Fitting a nanobody to a charged helical surface

The site on this DUF488 domain-containing protein from Iapetusvirus poses a problem of mixed chemistry. It is mostly helical, with acidic and basic side chains interspersed among aliphatic and aromatic ones. A binder has to cover the nonpolar surface while leaving each charged group either a partner or access to water.

The target sequence: MRMVWSYREKAFECFTIQIAKHRLLHRTDVEFLDTTVKSGDKVFAPSTELLWAYKCGHLTEAEYVERFYRLCRQRFRRDPEPWLRLIRKGRVALACYCRDGEFCHRHLLVDILEKICRSEGIAFYYGGEITC

The starting nanobody: QVQLVESGGGLVQAGGSLRLSCAASGITLSDYTVGWYRQAPGKERELVAGILARVGLTYYADSVKGRFTISRDNAKNTVYLQMNSLKPEDTAVYYCAAQESFEEPYDYWGQGTQVTVSS

Computed backbone of the complex, before any changes:
Amino acid sequence: MRMVWSYREKAFECFTIQIAKHRLLHRTDVEFLDTTVKSGDKVFAPSTELLWAYKCGHLTEAEYVERFYRLCRQRFRRDPEPWLRLIRKGRVALACYCRDGEFCHRHLLVDILEKICRSEGIAFYYGGEITC
Amino acid sequence: QVQLVESGGGLVQAGGSLRLSCAASGITLSDYTVGWYRQAPGKERELVAGILARVGLTYYADSVKGRFTISRDNAKNTVYLQMNSLKPEDTAVYYCAAQESFEEPYDYWGQGTQVTVSS
């Protein structure tokens, strides 16, 4: 299906999910995106340096947020296509090891994707954490 | 014509509490990531607390975590900073800021409210 020919409201729906629960997406139209440093798409993961600095106690939450946004801005400016391609998938669940409610880069990605959608004229919806 | 107006600052003794308000007009704050910053004389402005637009995740500088709480009242189009157990080092001008676009850290800033904590 060519995106250019759709007059339906352009929309992107974003979810979060724990990696271990990936099977909940079977038989759904929700795309799984692994955002982890180890196995995920590096465009959407923290850098190894950022993750370790936070886990070792060298960064506050506020500093982590500012650095993660800066990293993502650099990636977006260098190449926006991975971000736009993700949005064109329509419905995506952002996955990480963190439990629901933990401080996690997935939630920062939700905010980032919303802002990109806003600038692209795409309706954004956050569907929450997929748990069952 | 987006405006952010901080209020609630003032003089307080150490150990006391204040509640700062950031009231918005021209935007619906619940659609924006909001941060509280502070700047003491001779120092760089620092992020104190933030709240994300949709997810509602809050985050804090270590120096205030456990003492300060950021919250949102959508009916009043206002974000709050509850500051408890205040210390002289919390003395600063406090600013709220709202982020509209991804490419900039914050697009809108208030004019600030002075908080002075005496011993």

All structures and binding outcomes here are computational predictions, not measurements. Numbering runs sequentially along each chain and follows no antibody scheme. Each mutant is made from the best design so far, the incumbent, and compared with it.

We begin in the binder's CDR3, where Phe102 lies against target Tyr69, Cys72, Arg73, Phe76, Ile112, Lys115 and Ile116. Consider phenylalanine 102 to glycine, which is predicted to worsen binding severely. No reliable bound structure emerges. Removing the ring probably empties a largely hydrophobic pocket, and glycine may also loosen the loop.

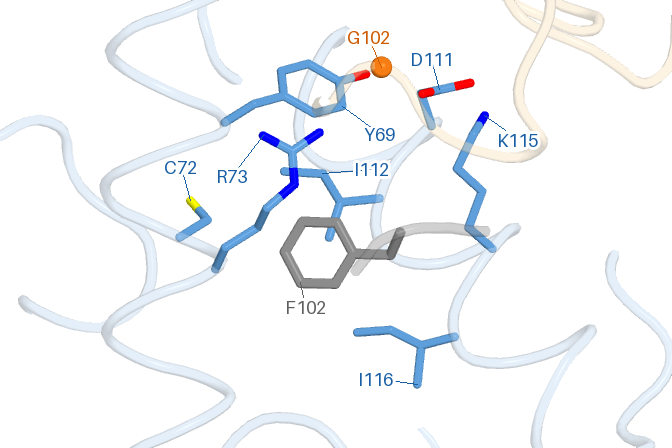
Phenylalanine 102 to glycine, overlaid on the earlier pose near target Tyr69, Ile112 and Ile116, with the old side chain gray, the new residue orange and target residues blue. Each close-up shows one of several predicted models, with close polar atoms joined by dashes; some don't hold up in repeat predictions, and the text doesn't count them.

In CDR2, Tyr59 rests on target Glu61, Ala62 and Val65. Changing tyrosine 59 to alanine decreases the binder's predicted affinity. Of those partners, alanine reaches only Glu61, so the likely cost is lost coverage of the helix's small nonpolar side chains.

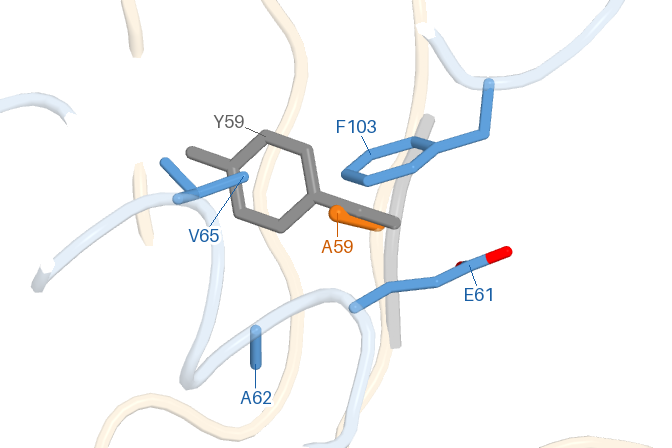
Tyrosine 59 to alanine, with target Glu61, Ala62, Val65 and Phe103.

Binder Val55, also in CDR2, touches target His107, Val110 and Tyr126. Relative to the incumbent, valine 55 to threonine strengthens the modelled association, and the change is kept. Threonine has the same neighbors, while binder Arg54 now reaches Tyr126 too. A hydroxyl on a side chain of similar shape may suit the polar edges of histidine and tyrosine, although no new hydrogen bond appears.

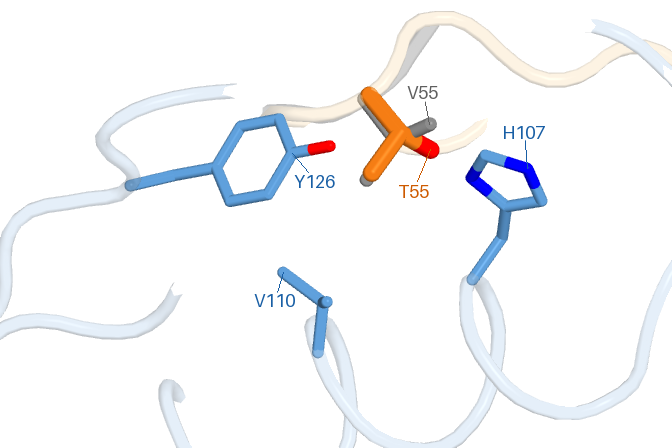
Valine 55 to threonine, with target His107, Val110 and Tyr126.

Binder Tyr59 now leans on target Glu61 and Val65. Predicted affinity after changing tyrosine 59 to lysine turns out far lower. The nanobody cannot be placed with confidence. Lysine could in principle pair with Glu61, but a flexible, charged chain seems a poor substitute for a ring over Val65.

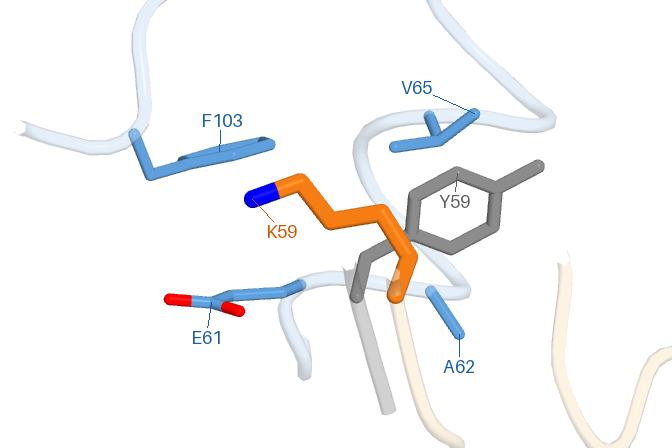
Tyrosine 59 to lysine, with target Glu61, Ala62, Val65 and Phe103.

Arg54 of CDR2 forms a salt bridge with target Glu114 and touches Tyr126, but sits near the like charge of target Arg118. Mutate arginine 54 to tryptophan, and computed binding is roughly preserved, so arginine stays. The indole lies against target Glu114, Phe124 and Tyr126. Aromatic packing and relief of repulsion plausibly offset the lost salt bridge.

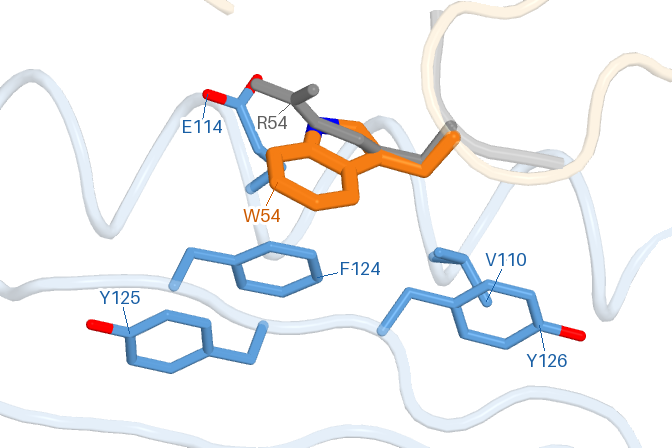
Arginine 54 to tryptophan, with target Glu114, Phe124 and Tyr126.

Back in CDR3, Phe102 sits among target residues that include Cys72, Phe76, Ile112 and Ile116. Consider phenylalanine 102 to aspartate, which is expected to worsen binding greatly. There is no trustworthy pose to inspect. Despite target Arg73 and Lys115 nearby, the pocket probably cannot repay the cost of stripping water from a carboxylate.

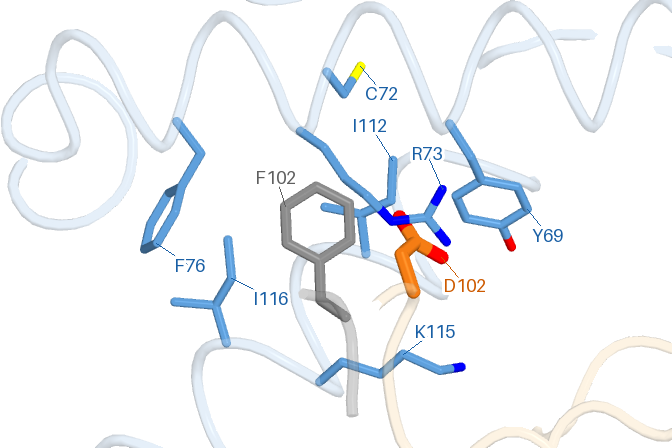
Phenylalanine 102 to aspartate, overlaid on the earlier pose near target Arg73, Phe76, Ile112 and Lys115.

In CDR1, Thr33 hydrogen-bonds to target Asp111 and Lys115. Changing threonine 33 to lysine increases predicted affinity, making this mutant the incumbent. Lysine gives up those bonds and lies against target Tyr69. Elsewhere, binder Tyr37 gains a hydrogen bond to target Glu66, and binder Tyr59 regains target Ala62. The benefit may be spread across these adjustments.

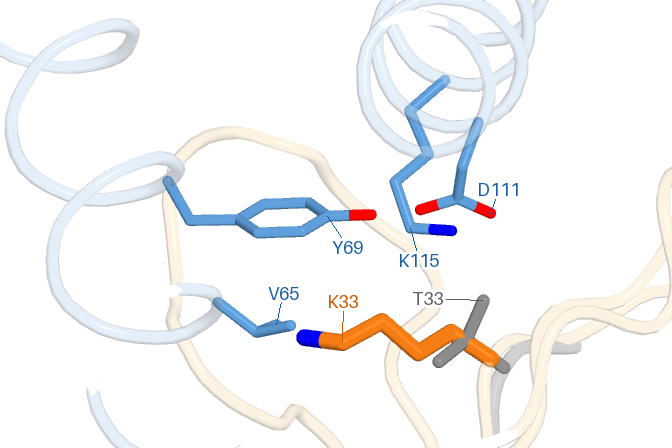
Threonine 33 to lysine, with target Val65, Tyr69, Asp111 and Lys115.

Glu104 of CDR3 only grazes target Arg73. Relative to the incumbent, glutamate 104 to lysine hardly alters the modelled association and is not kept. Lysine is just as loosely engaged, suggesting that this position is too exposed for its charge to matter much.

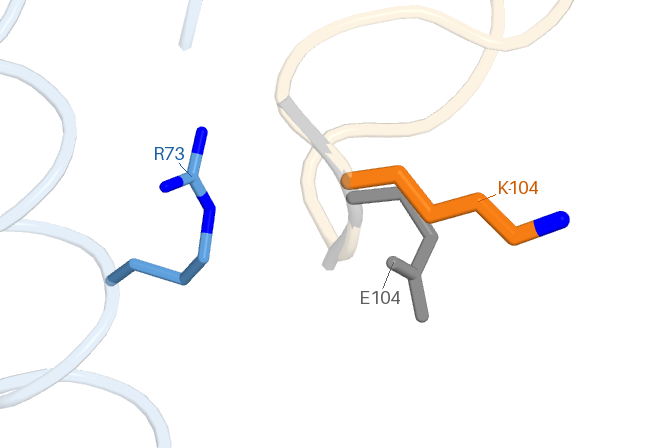
Glutamate 104 to lysine, beside target Arg73.

Binder Phe102 still occupies the pocket around target Phe76, Ile112 and Ile116, with a backbone hydrogen bond to Arg73. Computed affinity following phenylalanine 102 to tryptophan turns out lower. Tryptophan keeps the same partners, though the bond from binder Tyr37 to target Glu66 disappears. The contacts leave the cause unclear, but the larger ring may fit the pocket less comfortably.

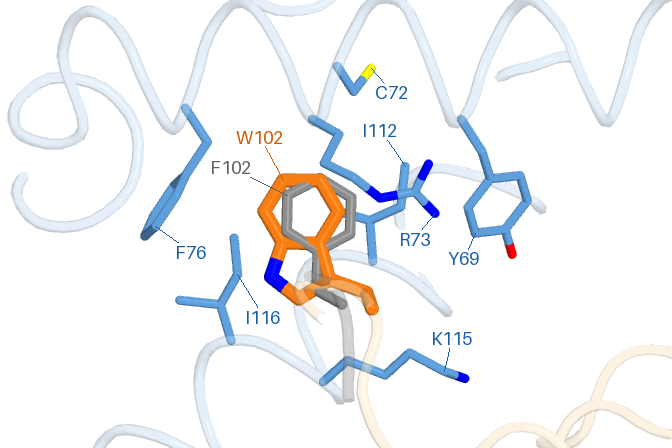
Phenylalanine 102 to tryptophan, with target Cys72, Phe76, Ile112 and Ile116.

In the incumbent, Tyr59 covers target Glu61, Ala62, Val65 and Phe103. Mutate tyrosine 59 to asparagine, and predicted binding is sharply diminished. Asparagine retains the helix contacts but loses Phe103, and a new salt bridge from binder Lys33 to target Glu66 does not compensate. Together with alanine and lysine, this suggests that the patch prefers a broad ring and particularly dislikes a polar replacement.

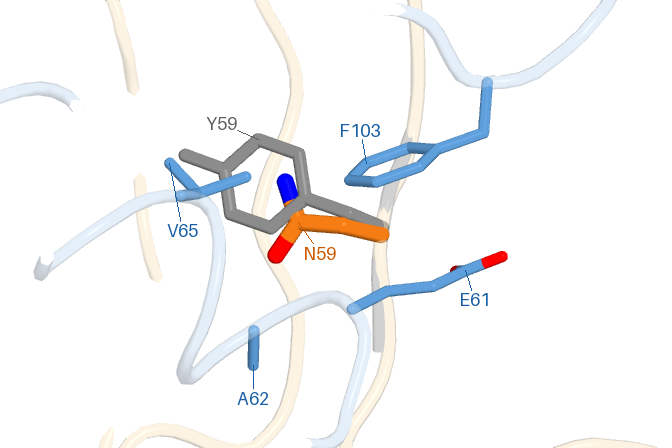
Tyrosine 59 to asparagine, with target Glu61, Ala62, Val65 and Phe103.

Glu100 of CDR3 makes a backbone hydrogen bond to target Arg118. Consider glutamate 100 to glutamine, which leaves predicted binding about where it is, so the incumbent stands. Glutamine merely brushes target Lys115 and Arg118, and the backbone bonds to Arg118 from this position and from binder Asp31 are lost. Apparently neither those bonds nor the negative charge is decisive.

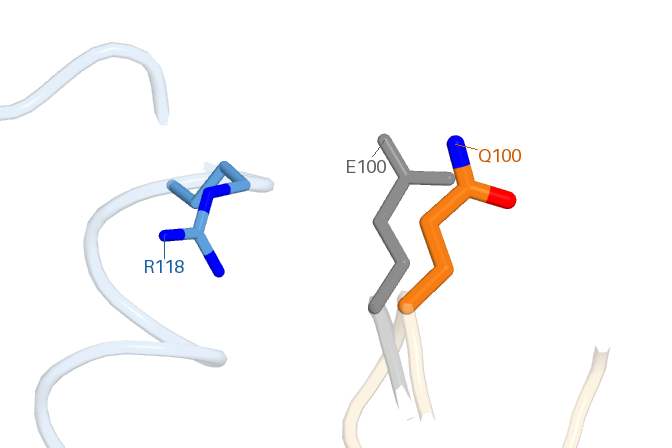
Glutamate 100 to glutamine, beside target Arg118.

Binder Lys33 rests against target Tyr69. Changing lysine 33 to tryptophan greatly decreases the expected affinity. The indole makes only glancing contact with target Tyr69, Asp111 and Lys115, and framework Tyr60 loses its backbone hydrogen bond to target Glu61. A rigid, bulky ring here may disturb how the whole nanobody seats.

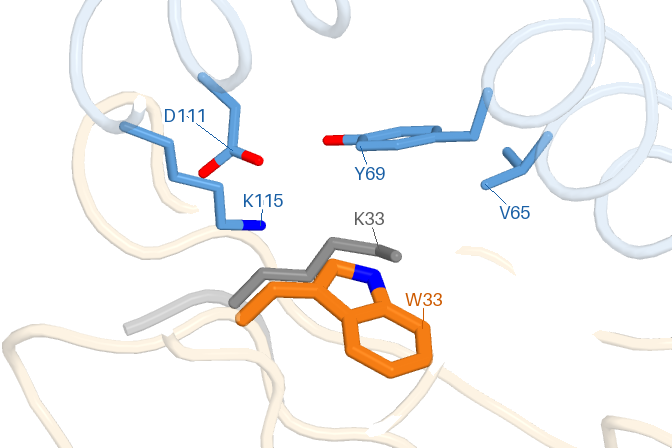
Lysine 33 to tryptophan, with target Val65, Tyr69, Asp111 and Lys115.

The next mutant starts from the same contact between binder Lys33 and target Tyr69. Relative to the incumbent, lysine 33 to serine leaves the modelled association essentially unaltered, and lysine stays. Serine hydrogen-bonds to target Asp111, while binder Tyr37 loses its bond to Glu66. Packing against Tyr69 therefore seems optional, and the contacts do not explain why serine matches lysine when threonine falls short.

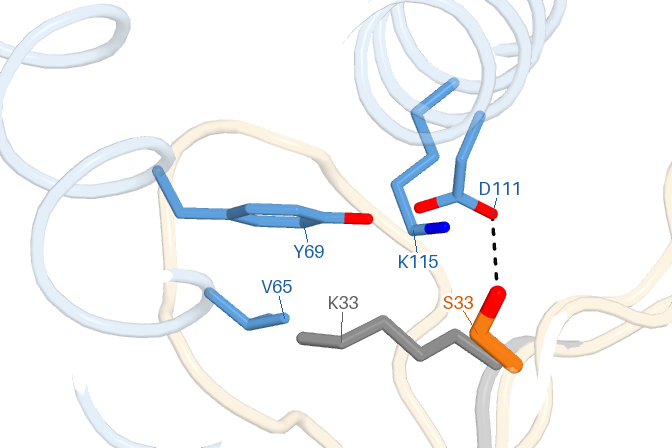
Lysine 33 to serine, with target Val65, Tyr69, Asp111 and Lys115.

Binder Glu100 still meets target Arg118 through a backbone hydrogen bond. Predicted affinity following glutamate 100 to tyrosine turns out higher, and the change is carried forward. Tyrosine keeps that bond and also packs against Arg118. Aromatic rings pair well with arginine, and since glutamine removes the charge without benefit, the added packing is the likelier cause.

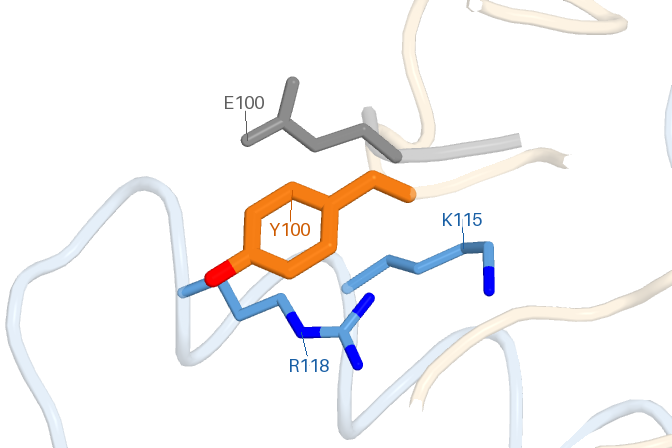
Glutamate 100 to tyrosine, with target Lys115 and Arg118.

Further along CDR3, Pro105 is only just within reach of target Arg73. Mutate proline 105 to valine, and computed binding is about preserved, so proline remains. Valine makes no lasting contact, while binder Glu103 and Glu104 pick up interactions with Arg73. The loop seems able to adjust here at little cost.

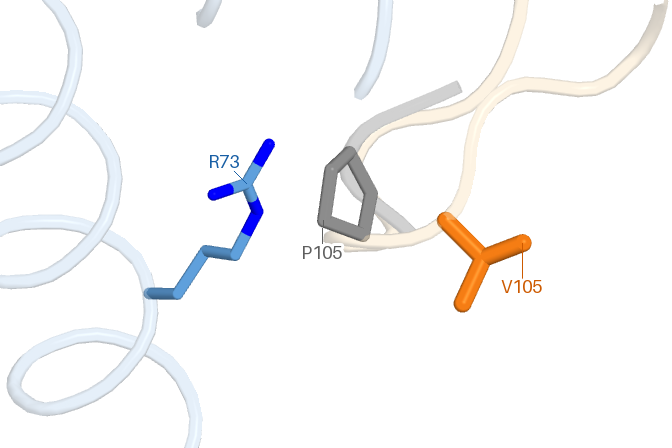
Proline 105 to valine, beside target Arg73.

Ser101, in the same loop, lightly touches target Lys115. Consider serine 101 to aspartate, which is predicted to worsen binding. Aspartate stays on the fringe of Lys115 without forming a salt bridge. Binder Phe102 gains contact with target Tyr69 and binder Glu103 pairs with target Arg77, so the contacts do not account for the loss. An unpaired charge or altered loop preferences might.

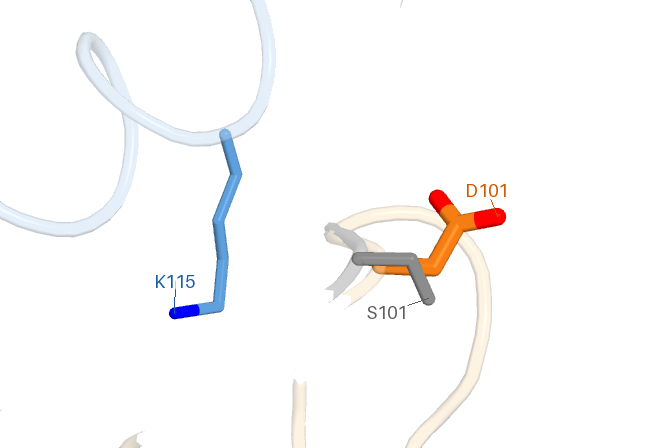
Serine 101 to aspartate, beside target Lys115.

The best design overall combines valine 55 to threonine, threonine 33 to lysine and glutamate 100 to tyrosine. It is predicted to bind far better than the starting nanobody, and its interface is modelled with confidence.

Its sequence: QVQLVESGGGLVQAGGSLRLSCAASGITLSDYKVGWYRQAPGKERELVAGILARTGLTYYADSVKGRFTISRDNAKNTVYLQMNSLKPEDTAVYYCAAQYSFEEPYDYWGQGTQVTVSS

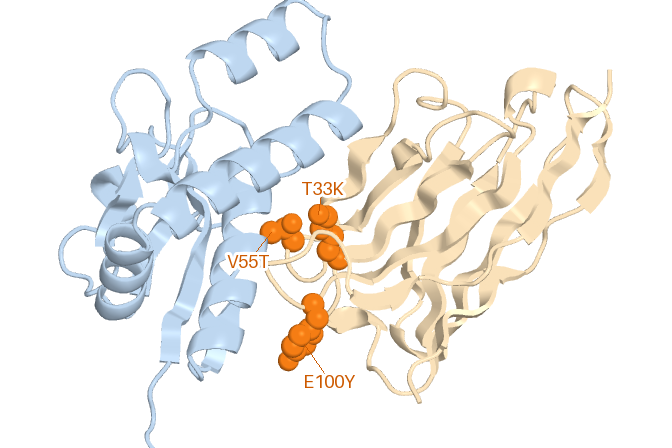
The final complex, with the target pale blue, the binder pale orange and the changed side chains Lys33, Thr55 and Tyr100 as orange spheres.

The predictions favor a binder anchored by aromatic rings at positions 102 and 59. Phenylalanine at 102 suits the pocket around target Phe76, Ile112 and Ile116 better than glycine, aspartate or even tryptophan. Tyrosine at 59 covers target Glu61, Val65 and Phe103, and small, polar and charged replacements all fare worse. Binder Leu47, Leu52 and Leu57 add packing, and framework Tyr37, Tyr60 and Lys65 add polar contacts, though none of these is tested by mutation.

Around the anchors, the predictions favor threonine at 55, tyrosine at 100 against target Arg118, and a flexible lysine or small serine at 33. Positions 54, 104 and 105 each tolerate the one alternative tried. They argue against a bulky ring at 33 and aspartate at 101, and against counting on a new charge to help simply because the target carries an opposite one nearby.